Student: The target is a thioredoxin family protein from Bacillaceae.

Target sequence: MDKVYFYTKENCSLCDDAEAFLEMFQQDYEFEIEKRDIYTNDDWLEKYHLLIPVITIKDIELDCEHVDYGTLQRTIEDNLPIRKR

Starting nanobody, numbered sequentially along the chain: QVQLVESGGGSVQAGGSLRLSCAASGNTSSILALGWFRQAPGKEREGVAALDFEEDSTYYADSVKGRFTVSLDNAKNTVYLQMNSLKPEDTALYYCAARVLEYDDDPGRDKARLYWGQGTQVTVSA

The two are predicted to dock like this:
Amino acid sequence: MDKVYFYTKENCSLCDDAEAFLEMFQQDYEFEIEKRDIYTNDDWLEKYHLLIPVITIKDIELDCEHVDYGTLQRTIEDNLPIRKR
Amino acid sequence: QVQLVESGGGSVQAGGSLRLSCAASGNTSSILALGWFRQAPGKEREGVAALDFEEDSTYYADSVKGRFTVSLDNAKNTVYLQMNSLKPEDTALYYCAARVLEYDDDPGRDKARLYWGQGTQVTVSA
């Protein structure tokens, strides 16, 4: 199953919005969400502080300026399989 | 729109000190965080220190803990980076950055925007 990496932190309303978008798309597309709290890993914090939410899909990285409903939808549609029901 | 202007860079001998300033102007009421990144030639940009206004907390990279201090002057909308015990490895172009909450009128969705200063060079001689 494909993984989508979600770099986030606690008390981040924009991160919560991004998580909600991912959970909504997960209803129609087949992927796992791997949540990565940047404050638990020094490498993630050094790379991504101020940039969160950051979502990685395949080789594509979307930072806080690019994590919105439309961009995320197009990126998921282009790269992840439709969920079979 | 937010503008960030850095100052205070320069050349110093190892063990020396510098203080960087980052003055924020424009629509500053929606700034969620202010911080410092740095980039040495041929290397990836890395985070140095930041103030997170959502958490009312401060972050420092391990490589600078105990040597660098970030502080804020609210009256001037200016963040400072006090750099002590400087090492040649600290040589880099230092950027101020702001994470700003901005509305997207169409379709009415809130969004974060990143604003970057032009950078200020810090050079530390052995």

All structures and binding effects here are computational predictions, with no experimental measurements behind them.

What comes of p.Glu55Arg in CDR2 with p.Arg113Lys and p.Leu114Val in CDR3?

Tutor: The design ranks higher and becomes the running best. Arg55 trades glutamate's salt bridge to target Lys9 and hydrogen bond to Asn11 for packing against Lys9 and Tyr39. Lys113 still lies against target Glu65, without the salt bridge, while the smaller Val114 keeps its contact with target Leu51 and backbone hydrogen bond to Glu65. No single mutation can be credited.

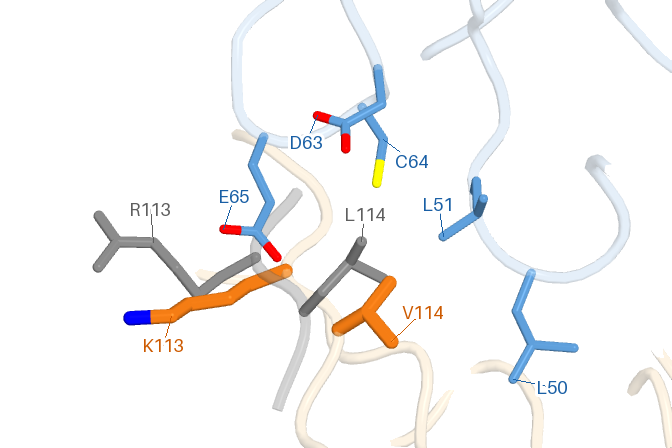
Mutations p.Leu114Val and p.Arg113Lys near target Leu51, Cys64 and Glu65, with old side chains gray, new ones orange and target residues blue. Throughout, dashed lines are the polar contacts of just the one model drawn; the description keeps to bonds found in a majority of the models.

Student: What about p.Asp52Ala and p.Tyr59Arg in CDR2, plus p.Leu101Tyr in CDR3?

Tutor: That is a far poorer predicted binder, with no reliable placement on the target, so the running best stays. Asp52 had a salt bridge to target Lys9 and a hydrogen bond to Tyr39, and alanine can make neither. Tyr59 had rested on target Leu45 and His49, and Leu101 on target Leu14. Any of these changes could contribute.

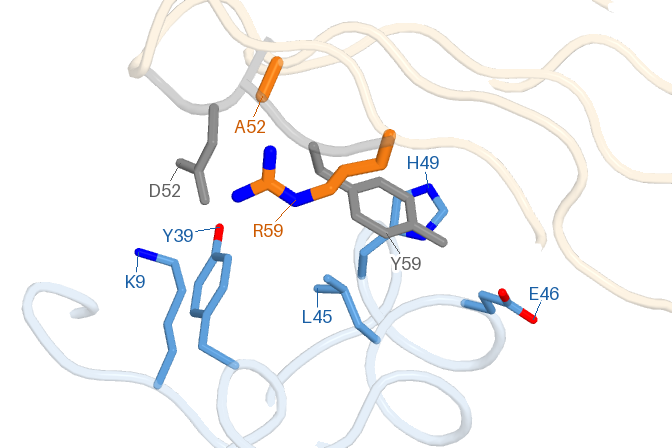
Mutations p.Tyr59Arg and p.Asp52Ala near target Lys9, Tyr39 and His49.

Student: Suppose CDR3 takes p.Lys113His and p.Val114Met.

Tutor: It is much less likely to bind, by the model, and its position becomes uncertain. Histidine may lack lysine's reach toward target Glu65, or methionine may be too long for valine's place beside target Leu51.

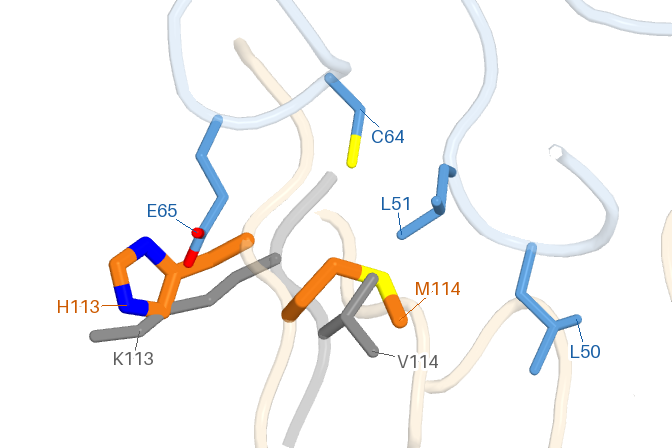
Mutations p.Val114Met and p.Lys113His near target Leu51 and Glu65.

Student: How do p.Ala50Gln, p.Asp52Glu and p.Ser57Asn fare, all in CDR2?

Tutor: They rank far lower, leaving no trustworthy complex. Glutamate keeps the charge at 52, but its extra carbon may spoil the geometry with target Lys9 and Tyr39. Ala50 had only grazed target His49 and Leu50, so glutamine might crowd them. Ser57 had little contact with target Tyr39.

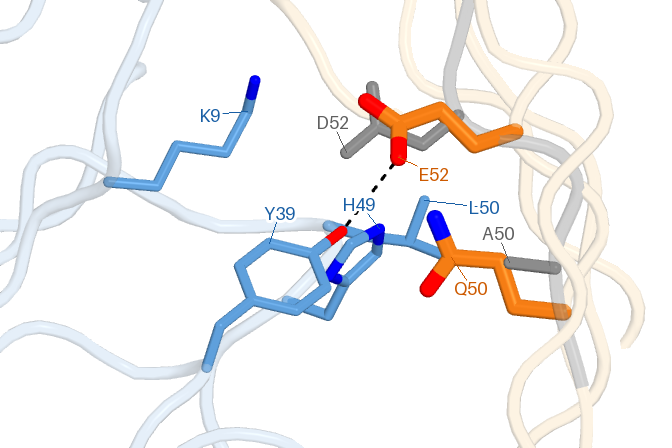
Mutations p.Asp52Glu and p.Ala50Gln near target Lys9, Tyr39 and His49.

Student: And p.Arg99Met, p.Lys113Tyr and p.Val114Gln in CDR3?

Tutor: They are predicted to destabilize the complex greatly, and no dependable arrangement emerges. Arg99 had packed against target Leu50 and Ile52 and hydrogen-bonded to their backbones, which methionine's side chain cannot do. The variant also removes a positive charge beside target Glu65 and puts a polar group beside target Leu51.

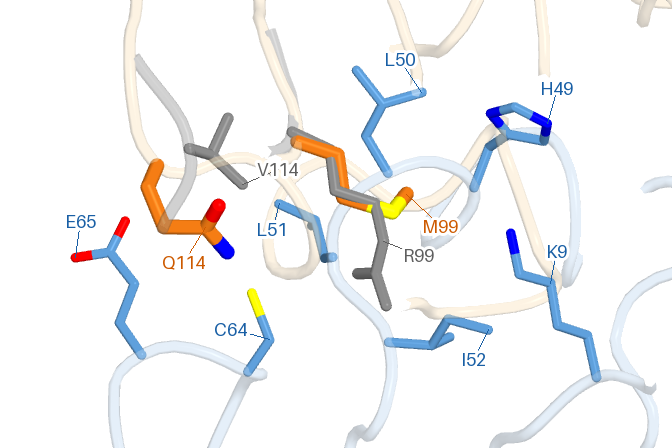
Mutations p.Arg99Met and p.Val114Gln, laid onto the earlier pose, near target Leu50, Leu51 and Ile52.

Student: What happens with p.Tyr59Arg in CDR2 and p.Arg109Gln in CDR3?

Tutor: This is a better predicted binder, and both mutations are carried forward. Arg59 gives up tyrosine's contacts with target His49 and Glu46, keeps Leu45, and adds Tyr39 and a salt bridge to Asp42. A long, positive side chain plausibly suits this partly acidic surface. Gln109 brushes target Asp68 and Tyr69, where arginine had no lasting contact. Arg59 alone therefore seems unlikely to explain round two.

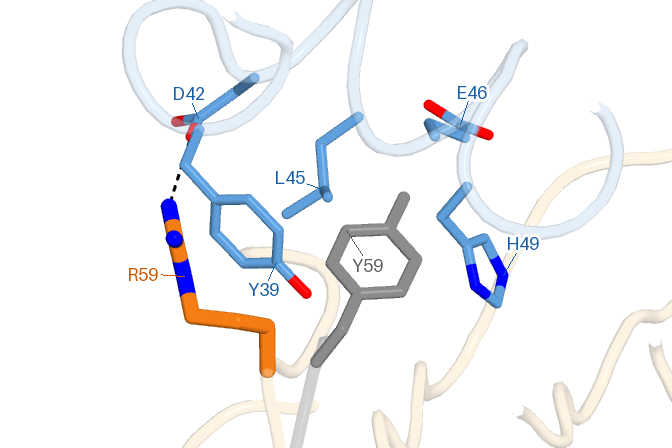
Mutation p.Tyr59Arg near target Tyr39, Asp42 and Leu45.

Student: Does p.Glu102Tyr in CDR3 change anything?

Tutor: It ranks higher and joins the running best. Glu102 had no persistent contact and tyrosine only skims target Glu65, so the effect may be indirect, through loop shape or less negative charge near an acidic patch. Binder Gln109 now packs against target Phe21 and Asp68, and binder Lys113 forms a salt bridge with Glu65, although Val114 loses its backbone hydrogen bond there.

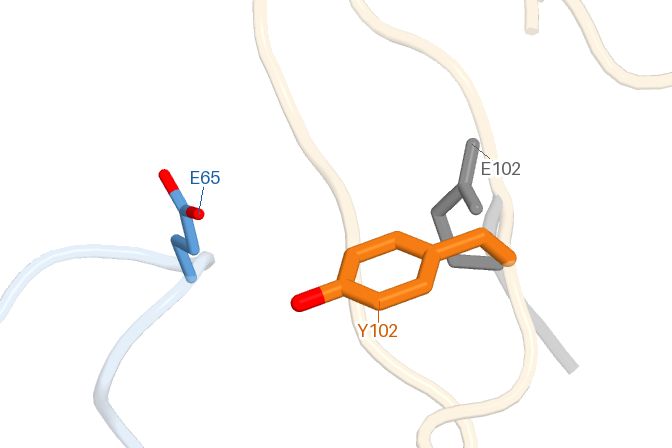
Mutation p.Glu102Tyr near target Glu65.

Student: What does p.Glu54Phe do in CDR2?

Tutor: The nanobody becomes far less likely to bind, by the model, and cannot be placed convincingly. Glu54 had a salt bridge to target Lys9, which an uncharged ring cannot replace. Since this is a lone mutation, it suggests that the acid matters here, though added bulk could also hurt.

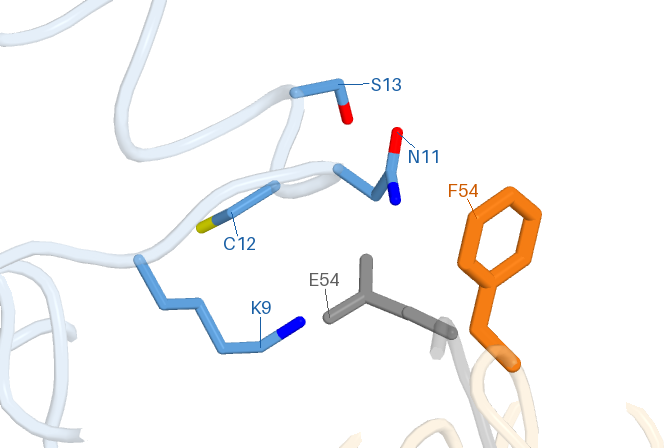
Mutation p.Glu54Phe near target Lys9 and Asn11.

Student: How about p.Arg55Gly in CDR2 with p.Gln109Ser in CDR3?

Tutor: The pair ranks lower. Glycine loses arginine's packing on target Tyr39, and binder Glu54 loses its bridge to target Lys9. Gln109 had lain against target Phe21 and Asp68 while hydrogen-bonding to the backbones of Val67 and Tyr69, whereas serine only just reaches Asp68. Both replacements are probably too short.

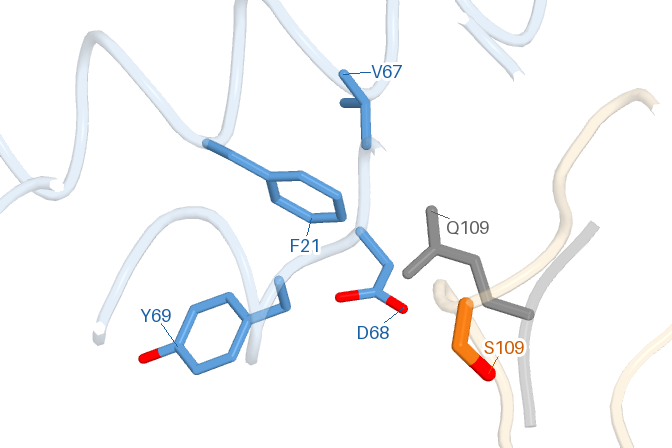
Mutation p.Gln109Ser near target Phe21, Asp68 and Tyr69.

Student: What follows from p.Gly35His in CDR1?

Tutor: It is predicted to destabilize the complex severely. Yet histidine packs against target His49 and Leu50, which glycine hardly reached, and hydrogen-bonds to His49. Binder Lys113 loses its bridge to target Glu65, but the contacts do not readily explain so large a drop. Perhaps there is too little room for a ring.

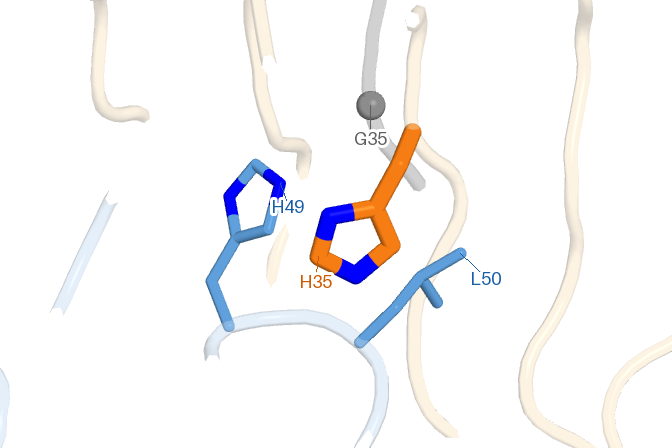
Mutation p.Gly35His near target His49 and Leu50.

Student: Consider p.Leu51Tyr in CDR2 and p.Ala112Phe in CDR3.

Tutor: They give a much poorer predicted binder with no credible docking position. Binder Ala112 had nestled against target Cys64, with a hydrogen bond between its backbone and Glu65's, so phenylalanine may force the chains apart. Binder Leu51 scarcely met target His49, and tyrosine there might disturb the nanobody itself.

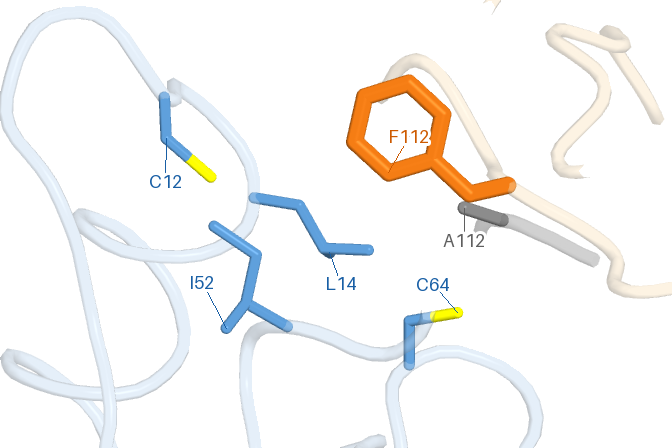
Mutation p.Ala112Phe near target Leu14, Ile52 and Cys64.

Student: What about p.Leu34Arg in CDR1 with p.Lys111Tyr and p.Ala112Pro in CDR3?

Tutor: That ranks far lower, and the nanobody shifts on the target. Tyr111 loses lysine's salt bridge to target Asp68 and hydrogen bond to Glu65's backbone. Pro112, which lacks a backbone NH, keeps neither alanine's bond to target Glu65 nor its packing on Cys64. Arg34 loses leucine's faint contact with target His49 and Leu50. The CDR3 losses are a plausible cause.

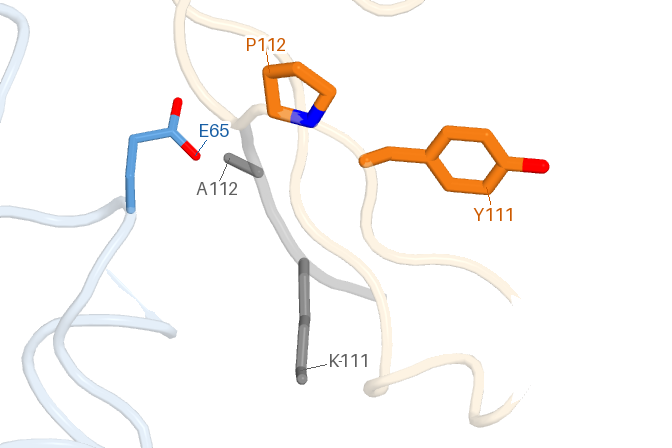
Mutations p.Lys111Tyr and p.Ala112Pro near target Glu65, with the old binder laid onto the new pose.

Student: And p.Ser57Pro in CDR2 with p.Lys113Arg in CDR3?

Tutor: The result is less likely to bind, by the model. Arg113 preserves lysine's packing and salt bridge with target Glu65. Pro57 loses serine's light touch on target Tyr39, and binder Arg55 leaves that ring too, although binder Asp56 gains a bridge to target Lys9. Proline may be reshaping CDR2, but it is not tested alone.

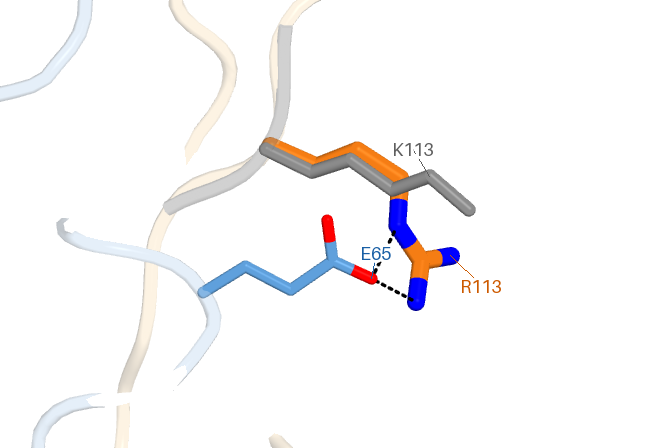
Mutation p.Lys113Arg near target Glu65.

Student: Where do p.Gly35Phe in CDR1 and p.Ala50Thr in CDR2 lead?

Tutor: To a far poorer predicted binder whose placement is unresolved. Gly35 had sat near target His49 and Leu50, with binder Ala50 against His49. Both replacements are larger, so crowding is a reasonable inference, consistent with histidine at 35.

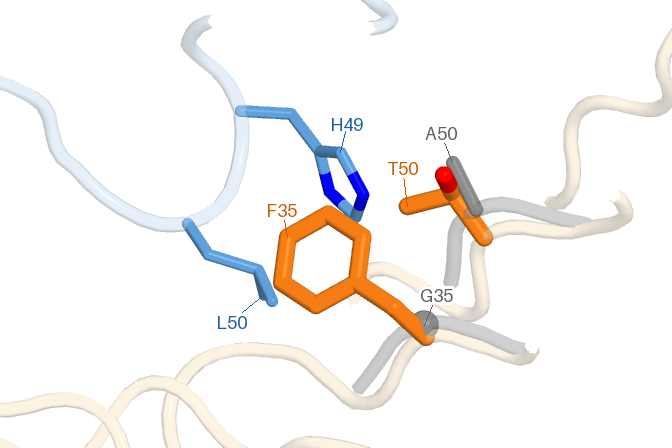
Mutations p.Gly35Phe and p.Ala50Thr, laid onto the earlier pose, near target His49 and Leu50.

Student: What if we take p.Asp52Ser in CDR2 and p.Val114Ala in CDR3?

Tutor: The design ranks much lower, without a well-defined complex. Serine cannot reproduce aspartate's salt bridge to target Lys9, and alanine offers less hydrophobic surface to target Leu50, where Val114 rests in the running best. Either loss could matter.

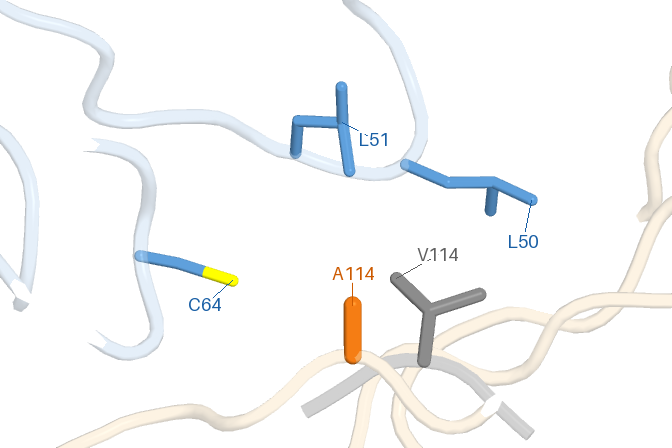
Mutation p.Val114Ala near target Leu50 and Leu51.

Student: How does p.Asp110Phe in CDR3 fare?

Tutor: It ranks about level and is not kept. Aspartate and phenylalanine both only graze target Leu14, so the ring apparently finds little to cover. Binder Gln109 also loses its packing on target Phe21.

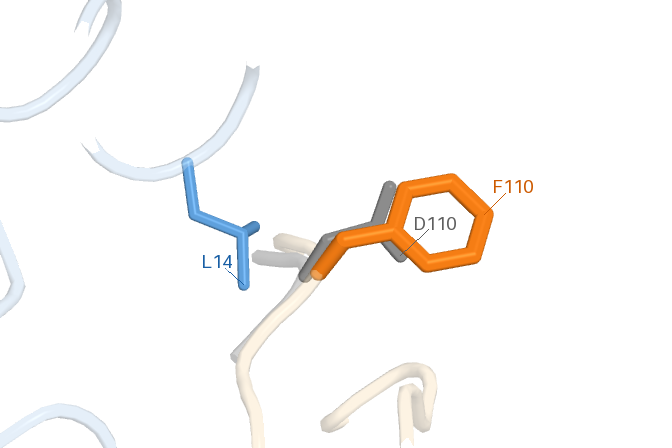
Mutation p.Asp110Phe near target Leu14.

Student: And p.Ser57Ile in CDR2 with p.Pro107Ala and p.Asp110Phe in CDR3?

Tutor: Together they are predicted to stabilize the complex, and all three enter the running best. Ile57 packs against target Tyr39, giving that ring a hydrophobic partner where serine offered little. Binder Asp52 also gains packing on Tyr39, and Arg55 on target Glu10 and Asn11. Ala107 keeps proline's contact with target Asp68, while Phe110 remains marginal. Since p.Asp110Phe alone was neutral, the gain probably involves one or both of the others.

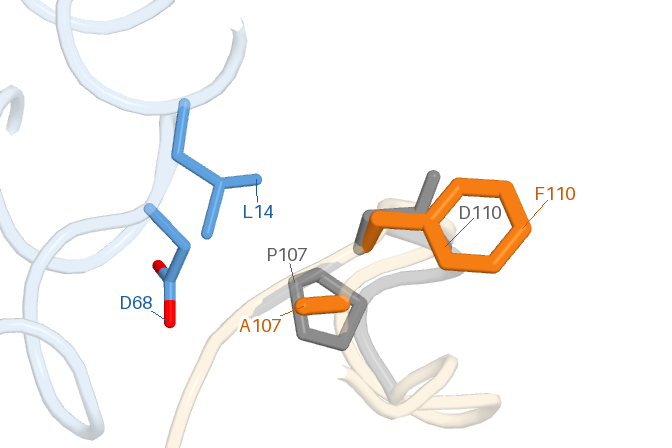
Mutations p.Pro107Ala and p.Asp110Phe near target Leu14 and Asp68.

Student: What do p.Ala97Ser, p.Ala107Thr and p.Ala112Pro do in CDR3?

Tutor: They make binding far less likely, by the model, and leave the arrangement in doubt. Ala97 had brushed target Leu50, and Ala107 had rested on target Asp68. Proline at 112 is again a suspect, since it could break the backbone pairing with target Glu65, but it is never isolated.

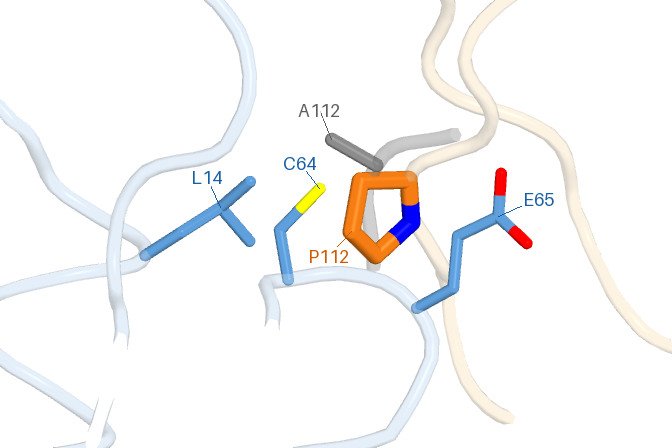
Mutation p.Ala112Pro near target Cys64 and Glu65.

Student: What about p.Glu54Tyr in CDR2 with p.Val114Ile in CDR3?

Tutor: The pair ranks far lower. Ile114 keeps target Leu50 and adds Leu51, Cys64 and a backbone hydrogen bond to Glu65. However, Tyr54 loses the salt bridge to target Lys9, and binder Asp52 loses its hydrogen bond to target Tyr39. Given the phenylalanine result, position 54 is the likelier cause.

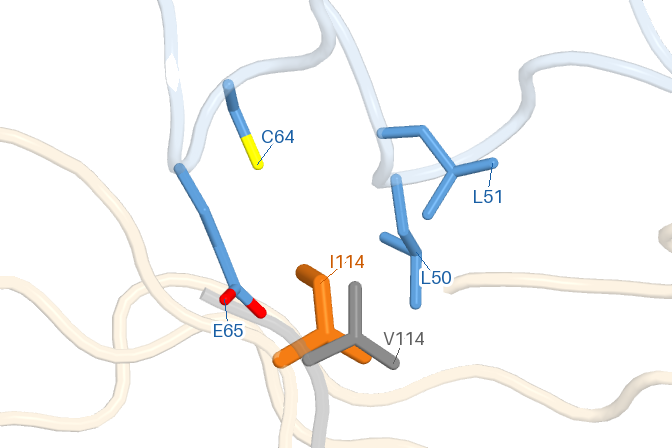
Mutation p.Val114Ile near target Leu50, Leu51 and Cys64.

Student: Which design is best overall?

Tutor: The one from round seventeen, which ranks far above the start and has a confidently predicted interface. It carries p.Glu55Arg, p.Ser57Ile, p.Tyr59Arg, p.Glu102Tyr, p.Pro107Ala, p.Arg109Gln, p.Asp110Phe, p.Arg113Lys and p.Leu114Val.

Its sequence is: QVQLVESGGGSVQAGGSLRLSCAASGNTSSILALGWFRQAPGKEREGVAALDFERDITRYADSVKGRFTVSLDNAKNTVYLQMNSLKPEDTALYYCAARVLYYDDDAGQFKAKVYWGQGTQVTVSA

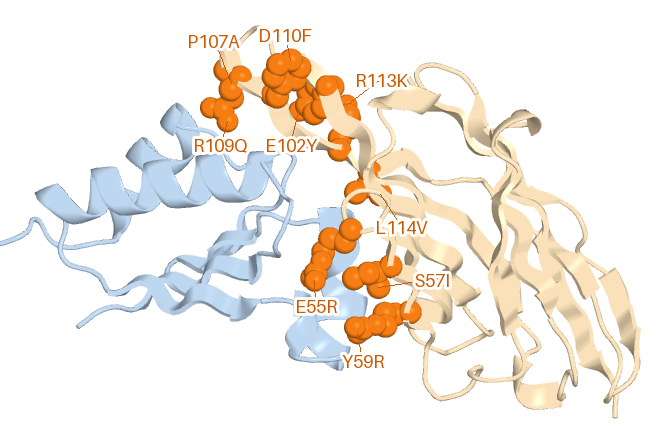
The whole final complex, with the target pale blue, the binder pale orange and side chains that differ from the start as orange spheres.

Student: So what does this target want from a binder?

Tutor: In CDR2, the predictions favor acidic Asp52 and Glu54 facing target Lys9, with Arg55, Ile57 and Arg59 gathered around target Tyr39. Near target His49 and Leu50, they favor keeping binder Gly35 and Ala50 small.

In CDR3, they favor Arg99 bonding to target Ile52's backbone, Leu101 against target Leu14, and Gln109 reaching target Phe21 and Tyr69. Positive side chains at 111 and 113 complement target Asp68 and Glu65, small Ala112 pairs with Glu65's backbone, and hydrophobic Val114 meets target Leu50. Tyrosine is preferred over glutamate at 102, despite little direct contact.

The clearest things to avoid are rings at binder positions 35 and 54. Replacing Asp52, or putting bulk or proline at 112, also looks unfavorable, though that evidence comes only from combined mutations.